Mutations in a minibinder against a Bacillota prophage antirepressor

The starting design was an 86-residue minibinder that laid two helices against a prophage antirepressor from Bacillota, possibly a single domain of it. Every structure and binding effect described here was computed, and none was measured.

Target sequence: MIKQIFNEKEIRFIEKDGEYWAVASDVAKALGYSHTPHMARLLDVSEKDVHNVDTLRGKQKAVIISEVGIYEAIWNSRREEAEEFKQWVKQVIKEYAKQRVLKVMKRSEC

Starting design: SSRAMKDALDNRQDVILNLAENGNEKAVEIYLKKYKESYAKFSKRAKSEKFRKKLKKDYNKFIKEAEKILKEMRKKKKKKKKKKKQ

Predicted starting complex, target first:
């Protein structure tokens, strides 16, 4: 699990099947959705999942959303910061691509 | 939606180009494979034939560019090894 800060709000990213997914509630907060389920209903079923997330109280199930899911939420947001958030997410994914490659290449060296 | 899927494909192209600029040949190969897989999924989900054709045109153009970039990276790596041996 990787934590990044956008405008003083923490966004948690989880690796799933070689890709990074974001905790839905974190994205909803960043984009000004009043209720995470409202944001989640906008997304295709393939862009959502349930995943264990580490918290101060231990592992808890949370809804996670894919990169496409994040962009869908951005397109439906009325926040002025939505475009800034999109560019920030792109940078986060780009940086993690470098780190992910090192991990995958070690597995592929067999 | 079509807009979100296009944003994702565009970002993945940008990630690949960035990895190439940094000289990460193996990274480019890995992410190009992932990009091809994503294209196949998103093309199936496209609800408009017009949008699907646009995705295919953009995909074919990028694949051609990416393969050219990989050839250039391998060529530069080969020349660099030659100079170090001298």
């Amino acid at each position: 699990m990787i934590k990044q800060i956008f405008n003083e709000k923490e966004i948690r990213f989880i690796e799933k099947d070689g890709e990074y997914w974001a905790v839905a509630s974190d994205v909803a907060k960043a984009l000004g959705y009043s209720h995470t389920p409202h944001m989640a209903r906008l997304l295709d079923v393939s862009e959502k999942d349930v995943h264990n997330v580490d918290t101060l109280r231990g592992k808890q199930k949370a809804v996670i959303i894919s990169e496409v899911g994040i962009y869908e939420a951005i397109w439906n947001s009325r926040r002025e910061e939505a475009e800034e958030f999109k560019q920030w997410v792109k940078q986060v994914i780009k940086e993690y691509a470098k780190q992910r490659v090192l991990k995958v290449m070690k597995r592929s060296e067999c | 939606s079509s807009r979100a899927m296009k944003d994702a494909l565009d970002n993945r192209q940008d990630v690949i180009l960035n990895l190439a600029e940094n000289g990460n040949e193996k990274a480019v190969e890995i992410y190009l494979k992932k990009y091809k897989e994503s294209y196949a999924k998103f093309s199936k989900r496209a609800k408009s034939e017009k949008f699907r054709k646009k995705l295919k045109k953009d995909y074919n153009k990028f694949i051609k560019e990416a393969e050219k970039i990989l050839k250039e990276m391998r060529k530069k790596k080969k020349k660099k090894k030659k100079k170090k041996k001298q």

Helix 1 supplied most of the interface. Binder A4 and A8 lay against target Y71, D7 reached target W75 and K86, and N11 hydrogen-bonded to target E67 and Y71. Farther along, binder D14, V15 and N18 gathered around target K94. On helix 2, Y31 rested on target A97 and V101, F42 met target V68, and R45 formed salt bridges with target D44 and E47.

The first variant, N11Q with R45F, was predicted to bind worse than the start. The binder adopted a different pose, in which Q11 lacked the asparagine's hydrogen bonds and only grazed target W75 and K86. F45, with no charge to offer the target's acidic residues, found no lasting partner. Either loss could have unseated the binder.

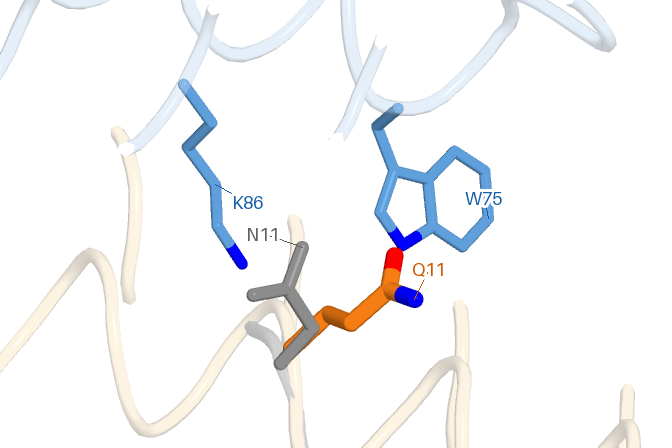
N11Q near target W75 and K86, with the old binder laid onto the new pose, the old side chain in gray, the new one in orange and target residues in blue. Throughout, dashed lines are the polar contacts of just the one model drawn; the discussion ignores those that don't recur across predictions.

R3E with N11D was expected to hurt. Binder E3 still leaned on target W75. D11 kept a hydrogen bond to target Y71 and gained a salt bridge with K90, but it also placed a negative charge beside target E67. That repulsion may have outweighed the new pairing.

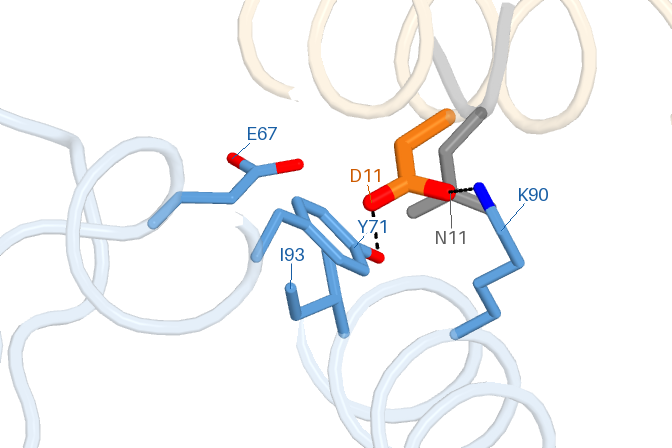
N11D among target E67, Y71, K90 and I93.

For V15A with N22Y, both in helix 1, the predicted effect was negative. Valine had packed against target K94, which the shorter alanine hardly reached. Binder position 22 only brushed target K98 as either residue, so the ring apparently offered nothing to make up for the lost packing.

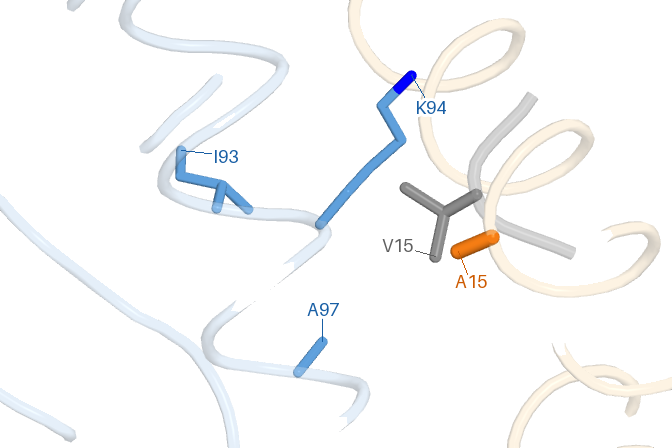
V15A beside target I93, K94 and A97.

A4G with N11L was predicted to bind better and became the running best. Leucine traded the hydrogen bonds to target E67 and Y71 for packing against target K90, I93 and K94. An isoleucine and the hydrocarbon stems of two lysines make a fairly nonpolar patch, which plausibly suited leucine. Binder G4 gave up alanine's packing on target Y71 and E72 and made a backbone hydrogen bond to E72, while binder M5 gained contact with target V68. The two mutations' shares could not be separated, and both were carried forward.

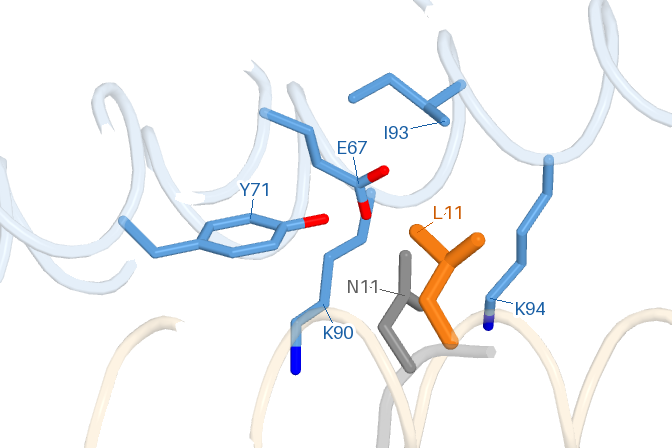
N11L among target E67, Y71, K90, I93 and K94.

On that background, G4V with R45S was expected to hurt badly. Binder G4 had sat against target E72 and R45 against target S46, but the variant could not be placed reliably on the target. A branched side chain may have been too bulky where the backbone approached so closely.

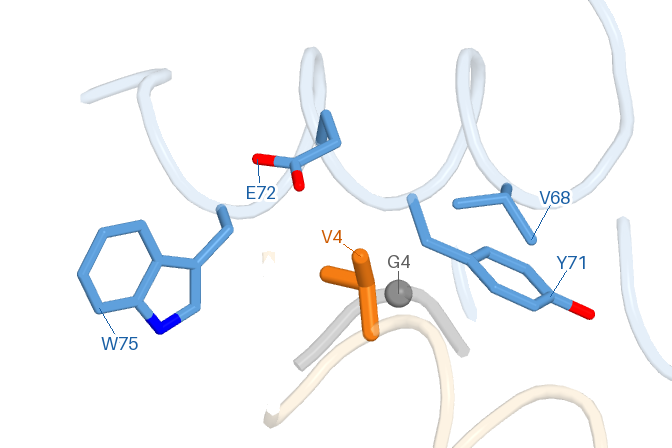
G4V with target V68, Y71, E72 and W75.

R3E with G4W had a strongly negative predicted effect. Binder E3 stayed on target W75, and the tryptophan spread over target V68, E72 and W75. The pose shifted, however, separating binder M5 from target V68 and binder D7 from target K90. The large ring seemed to win its own contacts at its neighbours' expense.

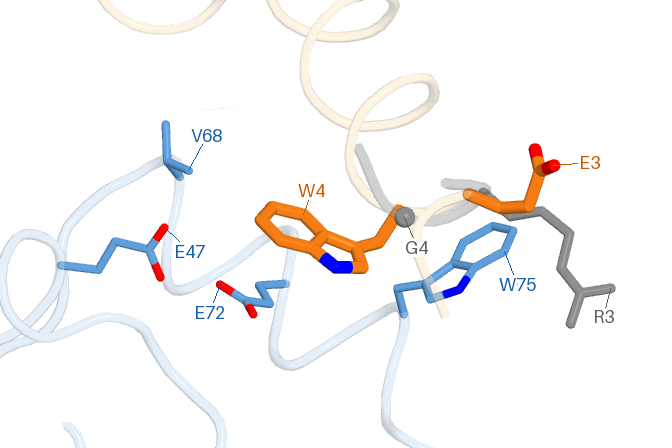
G4W and R3E near target E47, V68, E72 and W75, with the old binder laid onto the new pose.

The variant carrying A8R and K26E was predicted to bind far worse. In the running best, A8 touched target Y71 and K26, on helix 2, lay against target M105. No dependable pose emerged for the variant, so crowding by the long arginine was only a possible explanation.

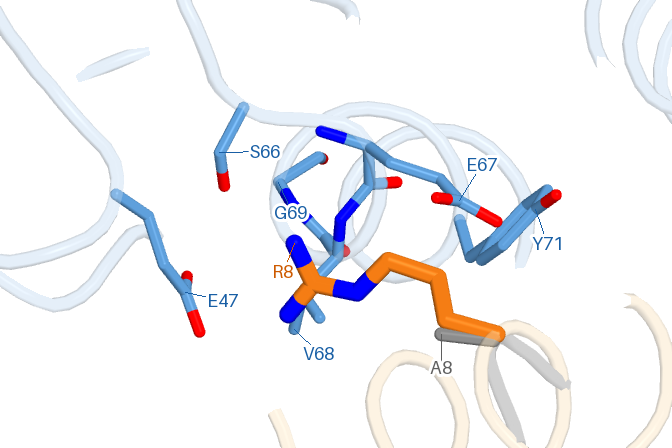
A8R laid onto the earlier pose, near target E47, S66, E67, V68 and Y71.

M5W with K41S was expected to hurt. Tryptophan met target V68 just as methionine had, while serine dropped the salt bridge between binder K41 and target E19. Binder I30 also lost target V101, and binder K34 lost its hydrogen bond to the backbone of target G18, suggesting that helix 2 sat less securely.

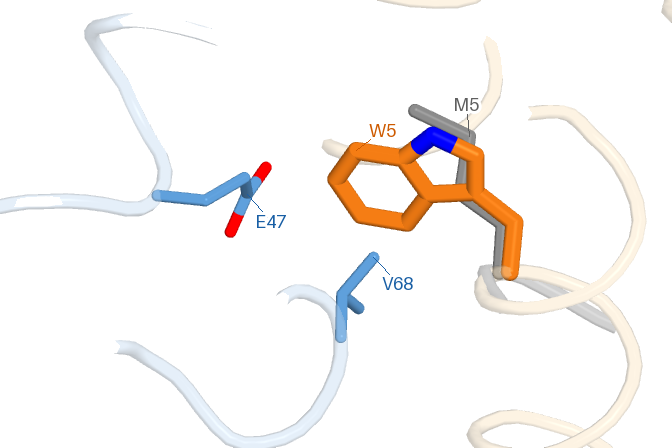
M5W beside target E47 and V68.

Combining G4V and A8V gave a large negative predicted effect, and the binder's placement became uncertain. These positions lay one turn apart on helix 1, facing target E72 and Y71. Valine adds bulk right next to the backbone, which probably kept this stretch from settling against the target.

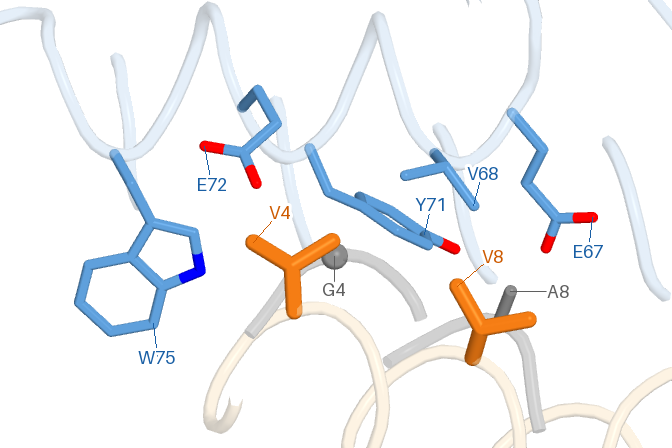
G4V and A8V with target E67, V68, Y71, E72 and W75.

L11N with N18S was predicted to bind much worse. The binder moved to another pose, with N11 hydrogen-bonded to target K86 and away from the patch leucine had covered. Binder position 18 moved from the edge of target K98 onto K90. This fitted a preference for nonpolar packing at position 11, although N18S may have contributed.

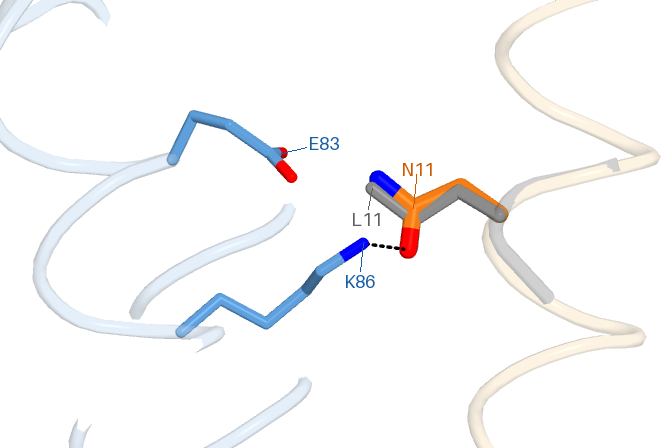
L11N near target E83 and K86, with the old binder laid onto the new pose.

A8L together with K26L was expected to hurt severely. The original residues had contacted target Y71 and M105 respectively, and the variant gave no trustworthy arrangement from which to read new contacts. Both a charged and a nonpolar replacement for binder A8 had now fared poorly, pointing to size, though K26 had changed alongside each.

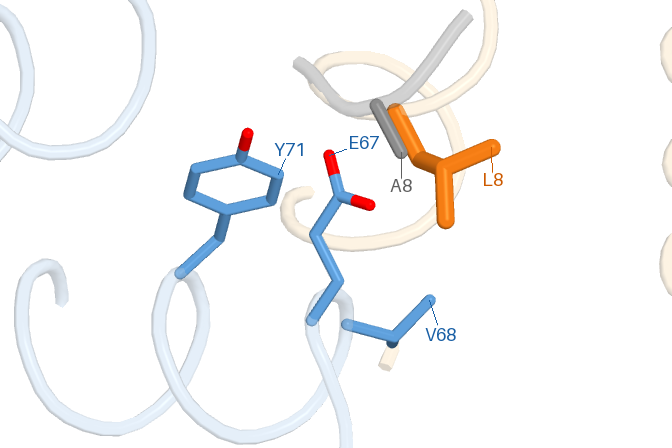
A8L with target E67, V68 and Y71.

For G4D with L19I, the predicted effect was strongly negative, and no clear binding mode was found. Binder L19 had only skimmed target K98, which made position 4 the likelier cause. Aspartate there would bring both bulk and a like charge up to target E72.

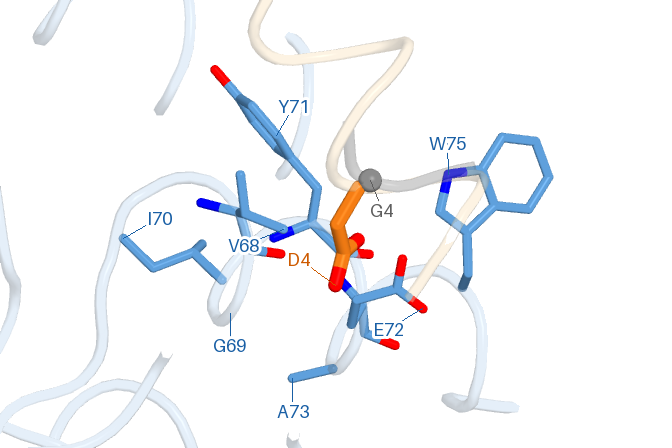
G4D laid onto the earlier pose, near target V68, Y71, E72 and W75.

M5F with A8R was predicted to bind far worse. Arginine replaced alanine's contact on target Y71 with a salt bridge to target E72 and packing on W75, but it did so in a different pose, where binder F5 had lost target V68. The arginine may have found room only by displacing the helix.

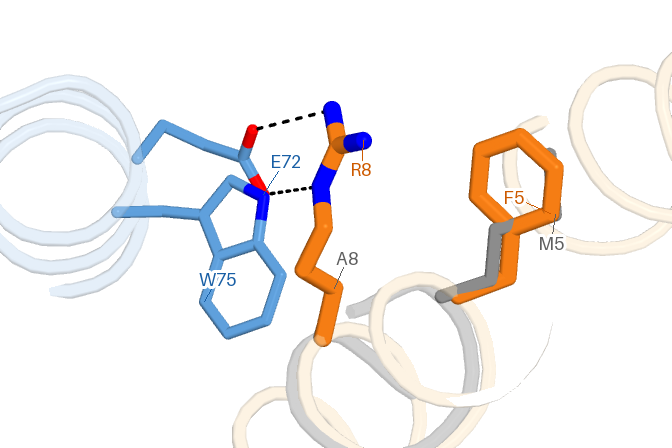
A8R and M5F with target E72 and W75, the old binder laid onto the new pose.

N18D with Y31A was expected to help, and both mutations joined the running best. Binder N18 had scarcely reached target K98, whereas aspartate formed salt bridges with both K94 and K98, a natural match for this basic stretch of the target. A31 kept target V101 but let go of A97. Removing the ring may have let helix 1 settle, since binder V15 now met target K98 and L19 met V101. The gain came despite several losses, including the salt bridge from binder D14 to target K94.

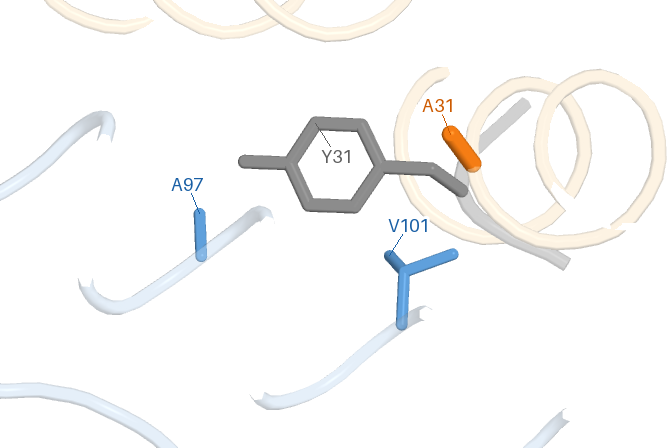
Y31A beside target A97 and V101.

L11N with A31Q had a strongly negative predicted effect against this new running best, and the pose was unresolved. Asparagine presumably forfeited leucine's packing on target K90, I93 and K94. Glutamine would also have put a polar group where alanine had touched the nonpolar target V101.

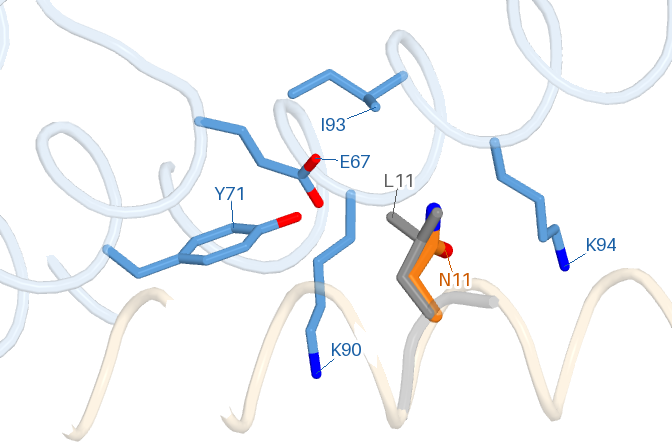
L11N laid onto the earlier pose, among target E67, Y71, K90, I93 and K94.

At the binder's N-terminus, S1K with S2H was expected to hurt considerably. K1 exchanged serine's hydrogen bond to target E47 for a salt bridge with target D44, and H2 lost a backbone hydrogen bond to target E72. The pose shifted and drew binder L11 off target I93 and K94, so the cost may have arisen well away from the mutations.

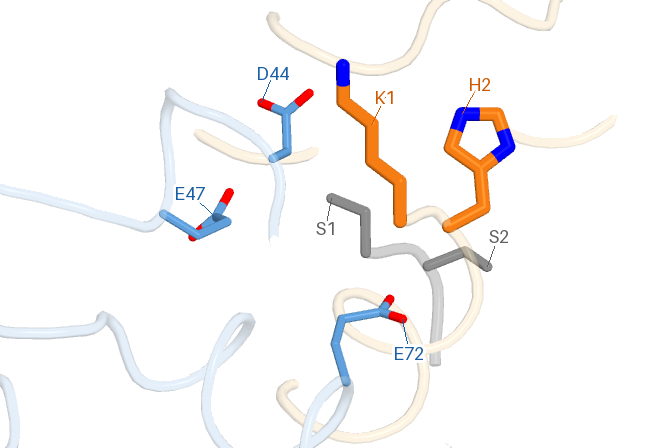
S1K and S2H near target D44, E47 and E72.

R12Y with D18M was predicted to bind much worse. Both mutations removed charges that had been paired, binder R12 with target E67 and binder D18 with target K94 and K98. The variant had no convincing placement, perhaps because helix 1 lost two electrostatic anchors at once.

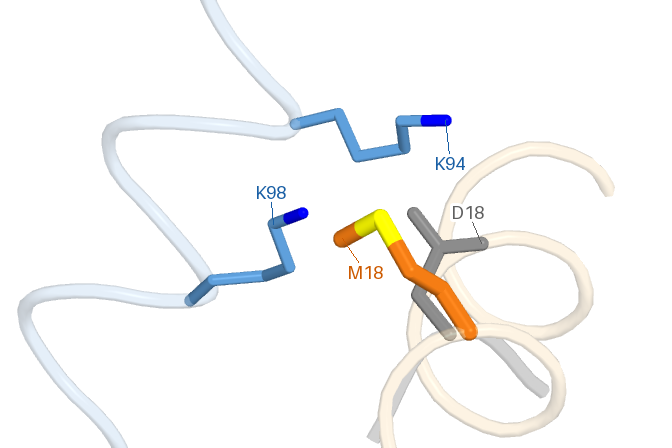
D18M laid onto the earlier pose, beside target K94 and K98.

The predicted effect of G4A with D18Y was negative. Tyrosine lay against target K98 but could not replace aspartate's salt bridges, although binder D14 paired with target K94 again. Alanine regained its packing on target Y71 and E72, while binder M5 lost target V68. The pose held, suggesting that a methyl group still fitted at position 4.

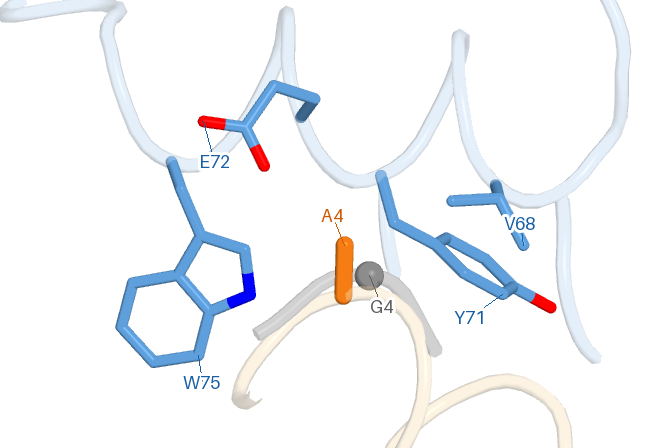
G4A with target V68, Y71, E72 and W75.

L19F with K34F was predicted to bind better, and both were kept. Binder L19 had touched only target V101, whereas F19 covered K98, V101 and L102. Binder K34 had held its positive charge near target R100, and F34 instead packed against R100, V101 and V104. Wider nonpolar contact and relief of repulsion could each have helped. Elsewhere, binder R45 gained a salt bridge with target E47, and binder K41 swapped target E19 for the backbone of D17.

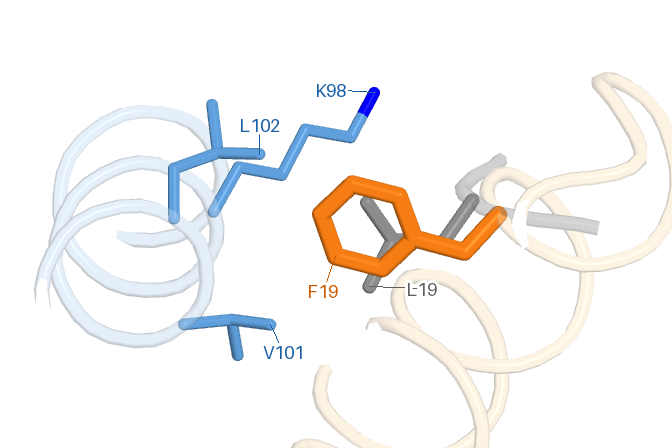
L19F beside target K98, V101 and L102.

That variant was the best overall. It carried A4G, N11L, N18D, L19F, Y31A and K34F, had a confidently modelled interface, and was predicted to bind far better than the start.

Final design: SSRGMKDALDLRQDVILDFAENGNEKAVEIALKFYKESYAKFSKRAKSEKFRKKLKKDYNKFIKEAEKILKEMRKKKKKKKKKKKQ

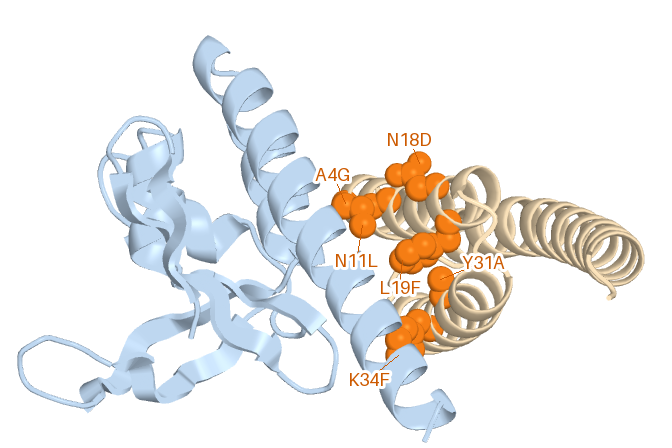
The whole final complex, with the target in pale blue, the binder in pale orange and side chains that differ from the start as orange spheres.

Because mutations came in pairs, the preferences of single positions remain inferences. The predictions favor a first helix that lies close to target Y71 and E72, with very small residues at binder positions 4 and 8, glycine and alanine in the best design. They favor leucine at position 11 against target I93 and the stems of K90 and K94, with valine retained at 15. Complementary charges flank this packing: binder D7 with target K86 and K90, binder R12 with target E67, and binder D18 with target K94 and K98.

Around target V101, the predictions favor aromatic side chains at binder positions 19 and 34 alongside a small residue at 31, while basic residues at 41 and 45 face the target's acidic surface. They argue against bulk at binder positions 4 and 8, polar or acidic residues at 11, removal of the paired charges at 12 and 18, and like charges next to target E67 or R100. They also disfavor new contacts that come at the price of moving helix 1 out of its seat.